The binder, a nanobody, covered a patch of loops, strands and a short helical segment on xyloglucan-specific endo-beta-1,4-glucanase A from Emericella nidulans. All structures and binding effects described here were predicted by computation, and none was measured.

Target sequence: ATITRRADFCGQWDTATAGNFIVYNNLWGQDNADSGSQCTGVDSANGNSVSWHTTWSWSGGSSSVKSYANAAYQFTATQLSSLSSIPSTWEWQYSTTDVVANVAYDLFTSSSIGGDSEYEIMIWLAALGGAGPISSTGSSIATVTLGGVTWNLYSGPNGSMQVYSFVASSTTESFSADLMDFINYLVENQGLSNSQYLTHVQAGTEPFTGSDATLTVSSYSVSVS

Starting nanobody sequence: EVQLLESGGGEVQPGGSLRLSCAASGFTISDYPMSWYRQAPGKQREWVSEITKKGRISYAESVKGRFTISRDNAKNTLYLQMSSLRAEDTAVYYCAKIVETKPGEPEIHWGQGTLVTVKP

In silico complex, binder last:
């Protein structure tokens, strides 16, 4: 097939299909900004691997997320007790660290397929410029080593949803792990029921503020089995 | 029942103007992000413009400076004023209501479309 460079997409809900992923621009919080824009593009894809980028500027609303451009892995929702593994690798770089943003996986679970999300599990490879996760107390509730990285775990609500965020102790631009280790930790230690269904596995960036910043994902792979 | 009824398409000469309308029923237009998309023959549907609930407006680079999105909340109608039309603007234009059902996962409700033809 002829390979044609795909144009970047800039609409709030614009997407591109890329292998077994849908790549989203996802400007869900843009009304929190005084000004700004964001465009996302796919660079290559092969099955369970994708490379992509997003370029953004956001001013104002410094404590509010503006977007979550991400690669969303497409799979059949699966009960946690039935999952074997979620092997993943992620290689990324930001063009500048003079931003407030994260780089994070975002996983969702629900007690029923097609129902509202009940748990959100985030794995932050970076917390740039003082970006912080949702936290009921403002402090981490545990420190744990998973996938060769030390994480500070935070917990707090987002509406009716319970959020757990593993925040790497230092910026991790090259990551490889079985994400099931994070889920199993929550099942064993934080009361997550393994009867929940994993419904979404996403990997991307949440910007708060910054100017002319590009996240480049040179390689992201994941599978669910 | 949610309905989006586009109108205002037609044939026009290069450099001409058209105004598209999208009459909405079954919901209040200012409660949702609203967008225009277009699909040229043989091409994927592409985003053209949007207006958010708070009135933030953005445009695709290919139409910036030539197209203007607006809404009239009293008439529950979305508009796209198109000027300086070019052959590459030929497409079926769709009005879209955006409903976020999960974080980052919208449900898009499409109109039936209105054809704009810019003669060569």
């Amino acid at each position: 097939a002829t390979i044609t460079r795909r144009a970047d997409f800039c609409g709030q809900w614009d997407t591109a299909t890329a292998g077994n992923f849908i790549v989203y621009n996802n400007l869900w919080g843009q009304d929190n900004a005084d000004s700004g824009s964001q465009c996302t593009g796919v660079d290559s894809a092969n099955g369970n691997s994708v490379s992509w980028h997003t370029t953004w500027s956001w001013s104002g609303g410094s404590s509010s997320v503006k977007s979550y451009a991400n690669a969303a892995y497409q799979f059949t929702a699966t009960q946690l007790s039935s999952l074997s593994s979620i092997p993943s690798t992620w290689e990324w770089q930001y063009s500048t660290t003079d931003v407030v943003a994260n780089v994070a996986y975002d996983l969702f679970t629900s007690s029923s397929i097609g129902g509202d999300s009940e748990y959100e599990i985030m794995i932050w490879l970076a917390a740039l410029g003082g970006a912080g996760p949702i936290s009921s107390t403002g402090s981490s509730i545990a420190t744990v080593t998973l996938g060769g990285v030390t994480w500070n775990l935070y917990s707090g609500p987002n509406g009716s949803m319970q959020v757990y965020s593993f925040v790497a102790s230092s910026t991790t631009e090259s990551f490889s792990a079985d994400l099931m280790d994070f889920i199993n930790y929550l099942v064993e230690n934080q009361g997550l029921s393994n009867s929940q269904y994993l419904t979404h596995v996403q990997a991307g960036t949440e910007p708060f503020t910054g100017s002319d910043a590009t996240l480049t994902v040179s390689s992201y792979s994941v599978s669910v089995s | 029942e949610v309905q989006l009824l586009e109108s205002g398409g037609g044939e026009v000469q290069p450099g001409g103007s058209l105004r598209l309308s999208c009459a909405a029923s079954g919901f209040t237009i200012s409660d949702y992000p609203m967008s225009w998309y277009r699909q040229a023959p043989g091409k994927q549907r592409e985003w053209v413009s949007e207006i958010t609930k708070k009135g933030r407006i953005s445009y695709a680079e290919s139409v910036k400076g030539r197209f203007t999105i607006s809404r009239d909340n009293a008439k529950n109608t979305l508009y796209l004023q198109m000027s300086s039309l070019r052959a590459e603007d030929t497409a079926v234009y769709y009005c879209a209501k955006i409903v976020e059902t999960k974080p980052g996962e919208p449900e898009i409700h499409w109109g039936q479309g209105t054809l704009v033809t810019v003669k060569p």

Residues were numbered sequentially along each chain, without an antibody numbering scheme. At the start, the binder's framework Trp47 lay against target Cys10, Gly11 and Asp14. Its CDR2 loop met a polar region around target Gln12, Gln30 and Asp31, and its CDR3 loop rested on the rings of target Trp13, Phe108 and His200.

The first trial combined Glu105Pro and Glu107Ser, and the variant was expected to bind more weakly than the starting design, which remained the incumbent (the best so far). Binder Glu105 had packed against and hydrogen-bonded to target His200, whereas Glu107 had no stable contact. A proline side chain cannot make that bond, but the variant's position was too uncertain to confirm this explanation.

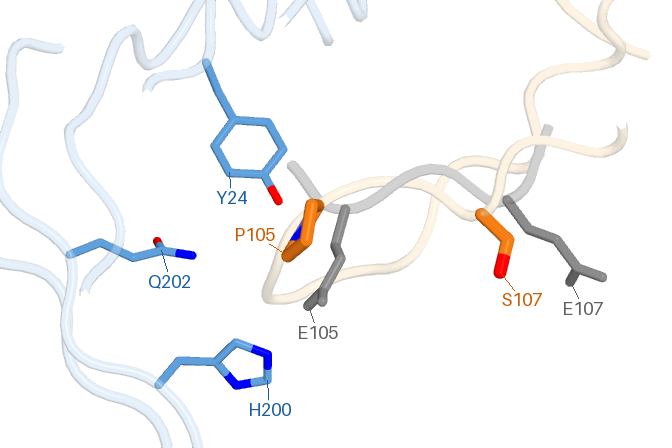
Glu105Pro and Glu107Ser with target Tyr24, His200 and Gln202, showing old side chains in gray, new ones in orange and target residues in blue. The close-ups each come from a single predicted structure, whose polar contacts are dashed; the description keeps to bonds found in a majority of the models.

In trial 2, Glu50Tyr left predicted binding about where it was, and the incumbent stayed. Binder Glu50, in CDR2, had hydrogen-bonded to target Gln30 and the backbone of Gln12. The tyrosine could not be placed reliably, so its tolerance went unexplained.

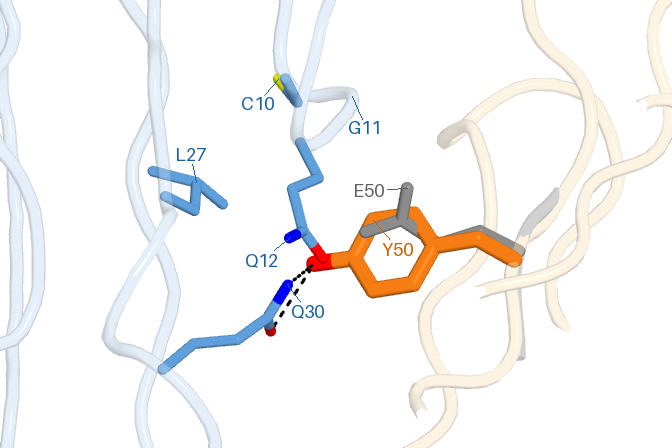
Glu50Tyr with target Gln12, Leu27 and Gln30.

The Lys53Asn variant of trial 3 performed worse than the incumbent in the model. Binder Lys53 had only grazed target Asp31, and the asparagine's contacts were uncertain. Removing a positive charge near that carboxylate may have cost some attraction.

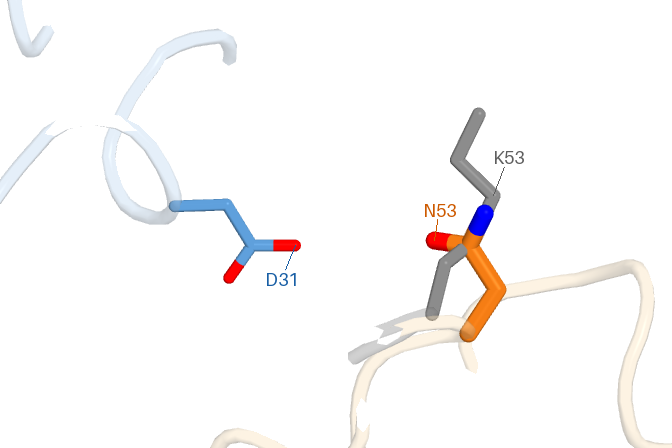
Lys53Asn with target Asp31.

With Arg56Thr and Gly104Trp in trial 4, the modelled interaction lost strength against the incumbent. Binder Arg56 had lain against target Gln30 and Ser35 and hydrogen-bonded to the Gly36 backbone, while binder Gly104 had brushed target Trp13, Tyr24 and Asn26. No dependable arrangement emerged, and the effects of shortening one residue and enlarging the other could not be separated.

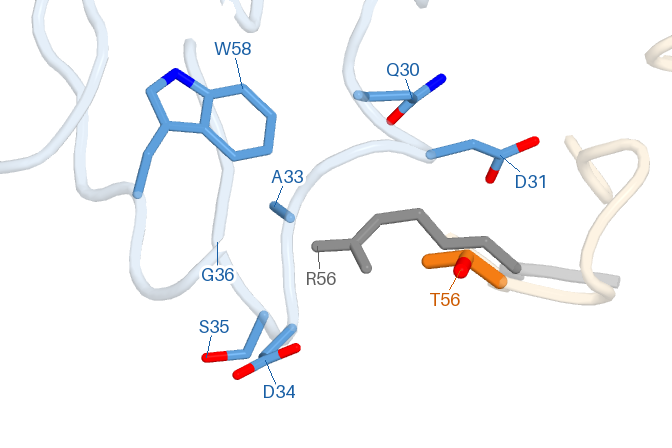
Arg56Thr with target Gln30, Asp31, Ser35 and Gly36.

In trial 5, the Glu100Phe variant's computed affinity declined relative to the incumbent. Binder Glu100, in CDR3, had rested on target Trp13. Although phenylalanine can stack with tryptophan, the variant had no well-defined placement to suggest that it did.

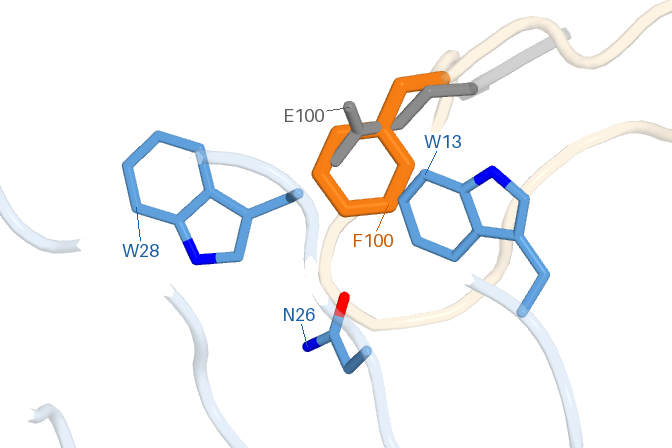
Glu100Phe with target Trp13, Asn26 and Trp28.

Trial 6 paired Ile57Thr with Ser58Asp, and weaker binding than the incumbent's was predicted. Neither CDR2 residue had touched the target consistently, and the new arrangement was uncertain, so the contacts did not explain the loss.

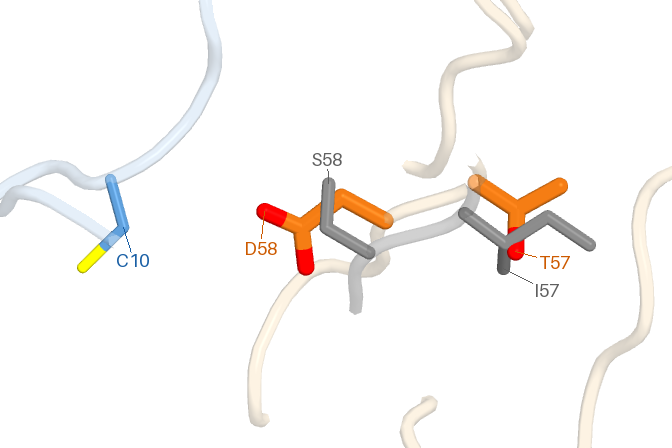
Ile57Thr and Ser58Asp with target Cys10.

Together, Lys102Arg and Glu105Leu reduced predicted binding in trial 7. Both original CDR3 residues had contacted target His200, and neither new one could be located with confidence. Arginine preserved the positive charge, but leucine could not supply the glutamate's hydrogen bond to the histidine.

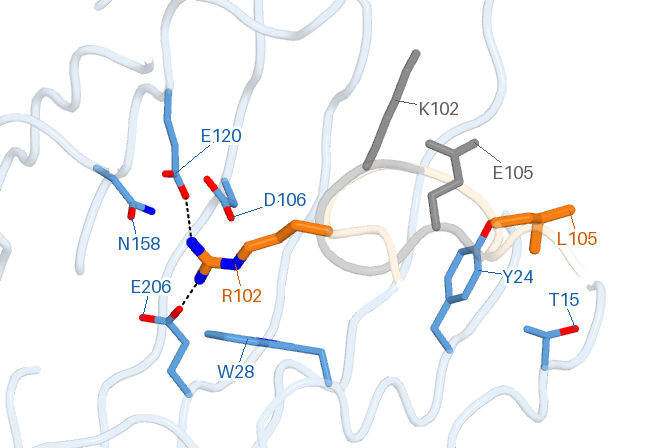
Lys102Arg and Glu105Leu with target Tyr24, Trp28, Asp106 and Glu120.

In trial 8, the variant carrying Glu50Tyr and Glu100Val fared worse than the incumbent in the prediction. Its contacts were unresolved, leaving open what replaced those of binder Glu50 with target Gln12 and Gln30, and of binder Glu100 with target Trp13. Because Glu50Tyr alone had been roughly neutral, the short, branched valine was the likelier cause.

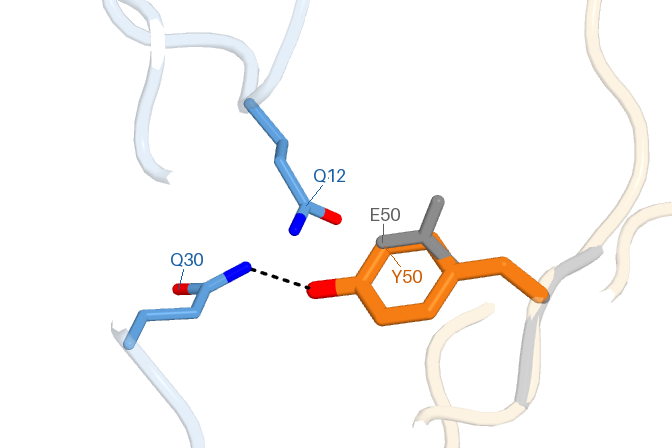
Glu50Tyr with target Gln12 and Gln30, the old binder overlaid on the new pose.

Arg56Gln and Glu100Ile, in trial 9, gave a modelled interaction weaker than the incumbent's. They removed charged side chains that had met target Gln30 and Trp13, respectively, and yielded no trustworthy placement. Neither was isolated, but the result fitted the earlier losses with hydrophobic residues at binder position 100.

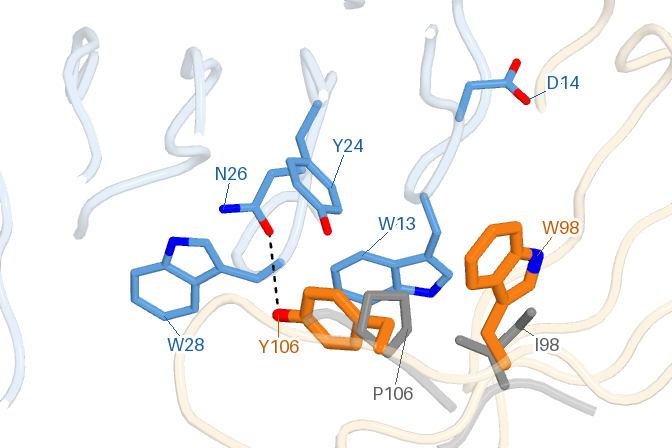
Ile98Trp and Pro106Tyr with target Trp13, Asp14 and Tyr24.

The paragraph on Arg56Gln and Glu100Ile properly describes trial 10. Trial 9, which preceded it from the same incumbent, combined Ile98Trp and Pro106Tyr, and computed affinity fell. Both original binder residues had packed against target Trp13. Larger rings may have crowded that tryptophan, although the new contacts could not be established. After both trials, the starting design was still the incumbent.

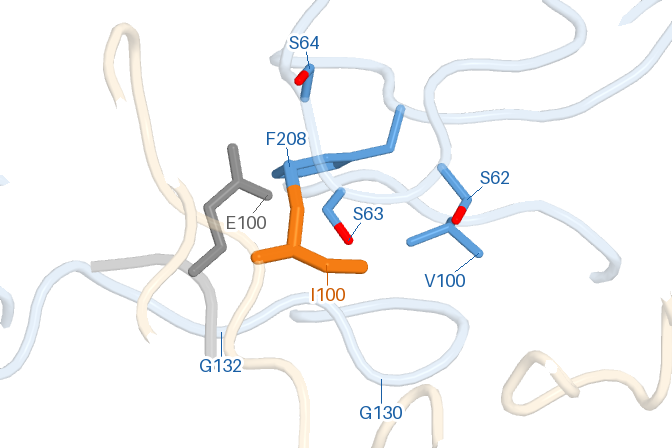
Glu100Ile with target Ser62, Ser63, Ser64 and Phe208, the old binder overlaid on the new pose.

Trial 11 tested Lys102Arg alone, and the variant was expected to bind more strongly than the incumbent, which it replaced. Where the lysine had leaned on target His200, the arginine formed salt bridges with target Asp106 and Glu120. Its broad guanidinium group presumably suited that acidic pair. Binder Glu100 also gained a hydrogen bond to target Gln12. In hindsight, Glu105Leu appeared responsible for the loss in trial 7.

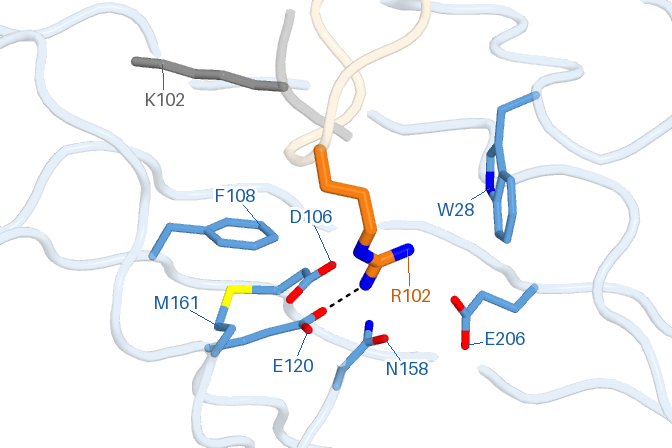
Lys102Arg with target Asp106, Phe108 and Glu120.

Added to that design in trial 12, Arg56Thr and Pro106Gly greatly boosted predicted binding, and both were carried forward. Binder Arg56 had contacted target Gln30, whereas Thr56 packed against and hydrogen-bonded to target Asp31. Gly106 kept only a trace of the proline's contact with target Trp13.

The binder also shifted, bringing its Pro33 onto target Trp13 and its Tyr37 into packing and a hydrogen bond with target Asp14. Binder Trp47 left Asp14, and binder Glu50 lost its packing on target Gln12 and its bond to that residue's backbone. A shorter side chain and a more flexible CDR3 may have allowed this reseating, but neither replacement could be credited alone.

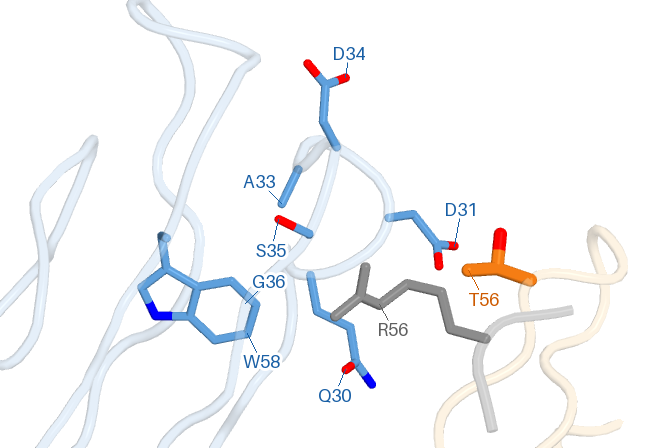
Arg56Thr with target Gln30, Asp31, Ser35 and Gly36.

In trial 13, the Gly104Ser variant performed far worse in the model than the new incumbent. Binder Gly104 had lightly touched target Gln12, Trp13, Tyr24, Asn26 and Trp28, and the serine variant had no reliable placement. So large a loss from so small an addition suggested either little room or a backbone shape that favored glycine.

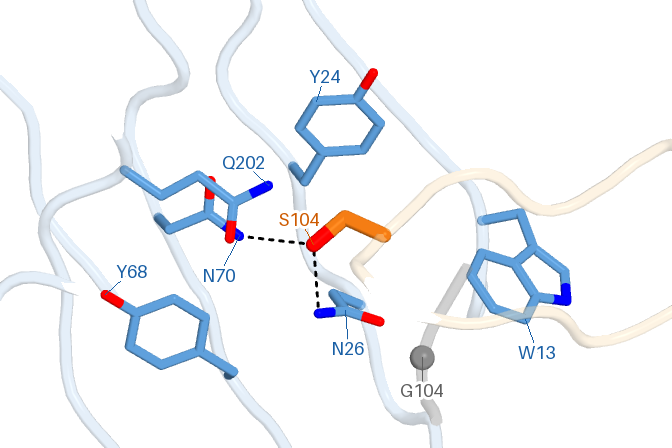
Gly104Ser with target Trp13, Tyr24 and Asn26, the old binder overlaid on the new pose.

With Gly104Asn in trial 14, the predicted interaction lost much of the incumbent's strength. An amide could in principle hydrogen-bond to nearby target Asn26, but no convincing arrangement emerged. Asparagine often tolerates backbone angles typical of glycine, yet it apparently could not substitute here.

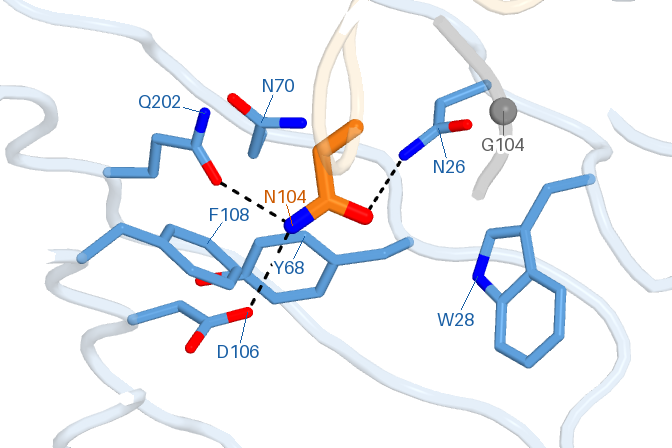
Gly104Asn with target Asn26, Trp28 and Asn70, the old binder overlaid on the new pose.

In trial 15, the Gly104Ile variant's computed affinity dropped far below the incumbent's. Its contacts were again uncertain. A hydrophobic side chain had now failed like the polar ones, which implicated the loss of glycine more than the chemistry of its substitute.

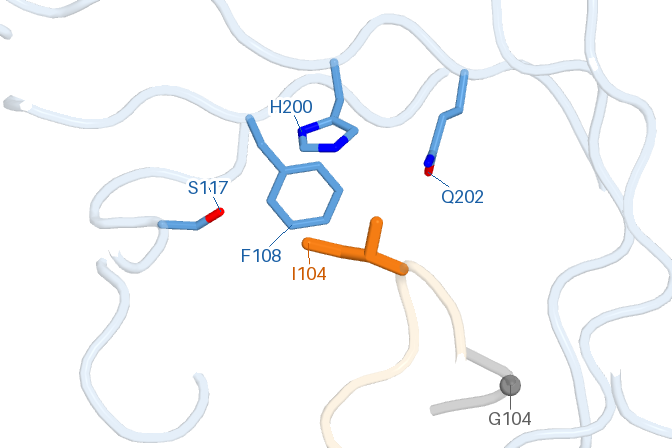
Gly104Ile with target Phe108, His200 and Gln202, the old binder overlaid on the new pose.

Trial 16 combined Thr52Arg and Arg102Trp, and the variant was predicted to bind more strongly, becoming the incumbent. Binder Thr52 had by then only skimmed target Asp31, whereas the longer, positive Arg52 formed a salt bridge with it and packed against both it and Gln30. Binder Arg102, in the shifted arrangement, had lain on target Phe108 and His200 and hydrogen-bonded to His200 and Gln202. Trp102 gave up those bonds but kept the packing, its indole plausibly suiting the two rings.

Elsewhere, binder Glu105 gained a hydrogen bond to target Tyr24, binder Glu50 lost one to target Gln12, and binder Pro103 left target Trp28. The share owed to each replacement was unknown.

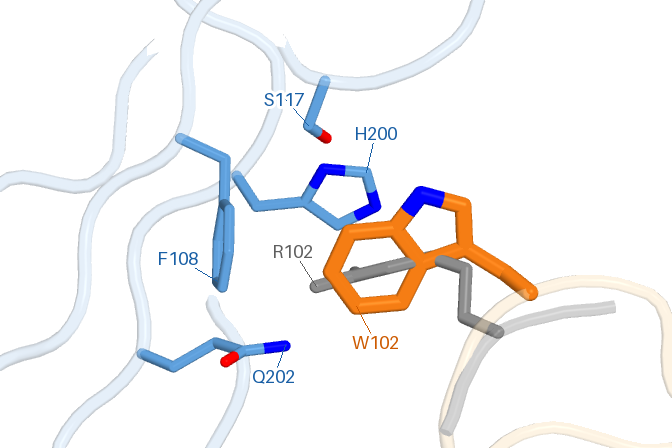
Arg102Trp with target Phe108, Ser117, His200 and Gln202.

In trial 17, Thr56Lys and Gly104Gln sharply reduced predicted binding, and neither was kept. Binder Lys56 still touched target Asp31 but lacked the threonine's hydrogen bond. Unlike the lightly touching glycine, Gln104 packed against target Tyr24 and Asn26 and hydrogen-bonded to Asn26, Asn70 and Gln202. However, binder Trp102 lost contact with target Phe108, and binder Gln44 lost its bond to the target Ala7 backbone. Accommodating the glutamine may have disturbed the wider interface, although Thr56Lys could also have contributed.

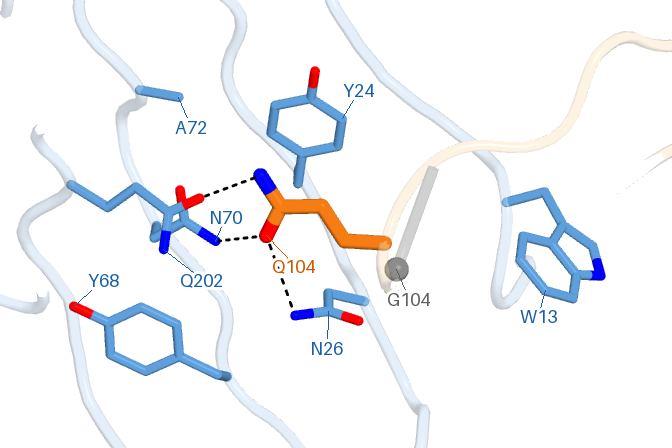
Gly104Gln with target Tyr24, Asn26, Asn70 and Gln202.

The best design overall came from trial 16. It differed from the start by Thr52Arg, Arg56Thr, Lys102Trp and Pro106Gly, and was predicted to bind far better, with a confidently modelled interface.

Final nanobody sequence: EVQLLESGGGEVQPGGSLRLSCAASGFTISDYPMSWYRQAPGKQREWVSEIRKKGTISYAESVKGRFTISRDNAKNTLYLQMSSLRAEDTAVYYCAKIVETWPGEGEIHWGQGTLVTVKP

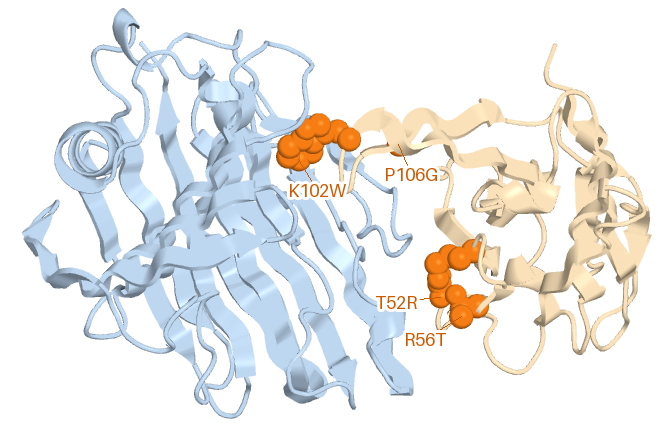
The whole final complex, with the target in pale blue, the binder in pale orange and side chains that differ from the start as orange spheres.

Overall, the predictions favored a binder that surrounded target Trp13 with Pro33, Ile98 and Glu100 and hydrogen-bonded to it through Glu50. Target Asp31 was best met by a long, positive side chain at binder position 52 and a small hydrogen-bonding one at 56. Target Phe108 and His200 accepted a broad, flat group at binder position 102, and flexible glycine suited 106, although the final choices at these four positions all arrived in pairs. Polar Glu105 held target Tyr24, while framework Tyr37, Gln44 and Trp47 engaged the target loop from Ala7 to Asp14.

The predictions most strongly disfavored any tested departure from glycine at binder position 104, even one that made new hydrogen bonds. They also weighed against hydrophobic residues at 100 and 105, paired bulky aromatics at 98 and 106, Lys53Asn, and Ile57Thr with Ser58Asp.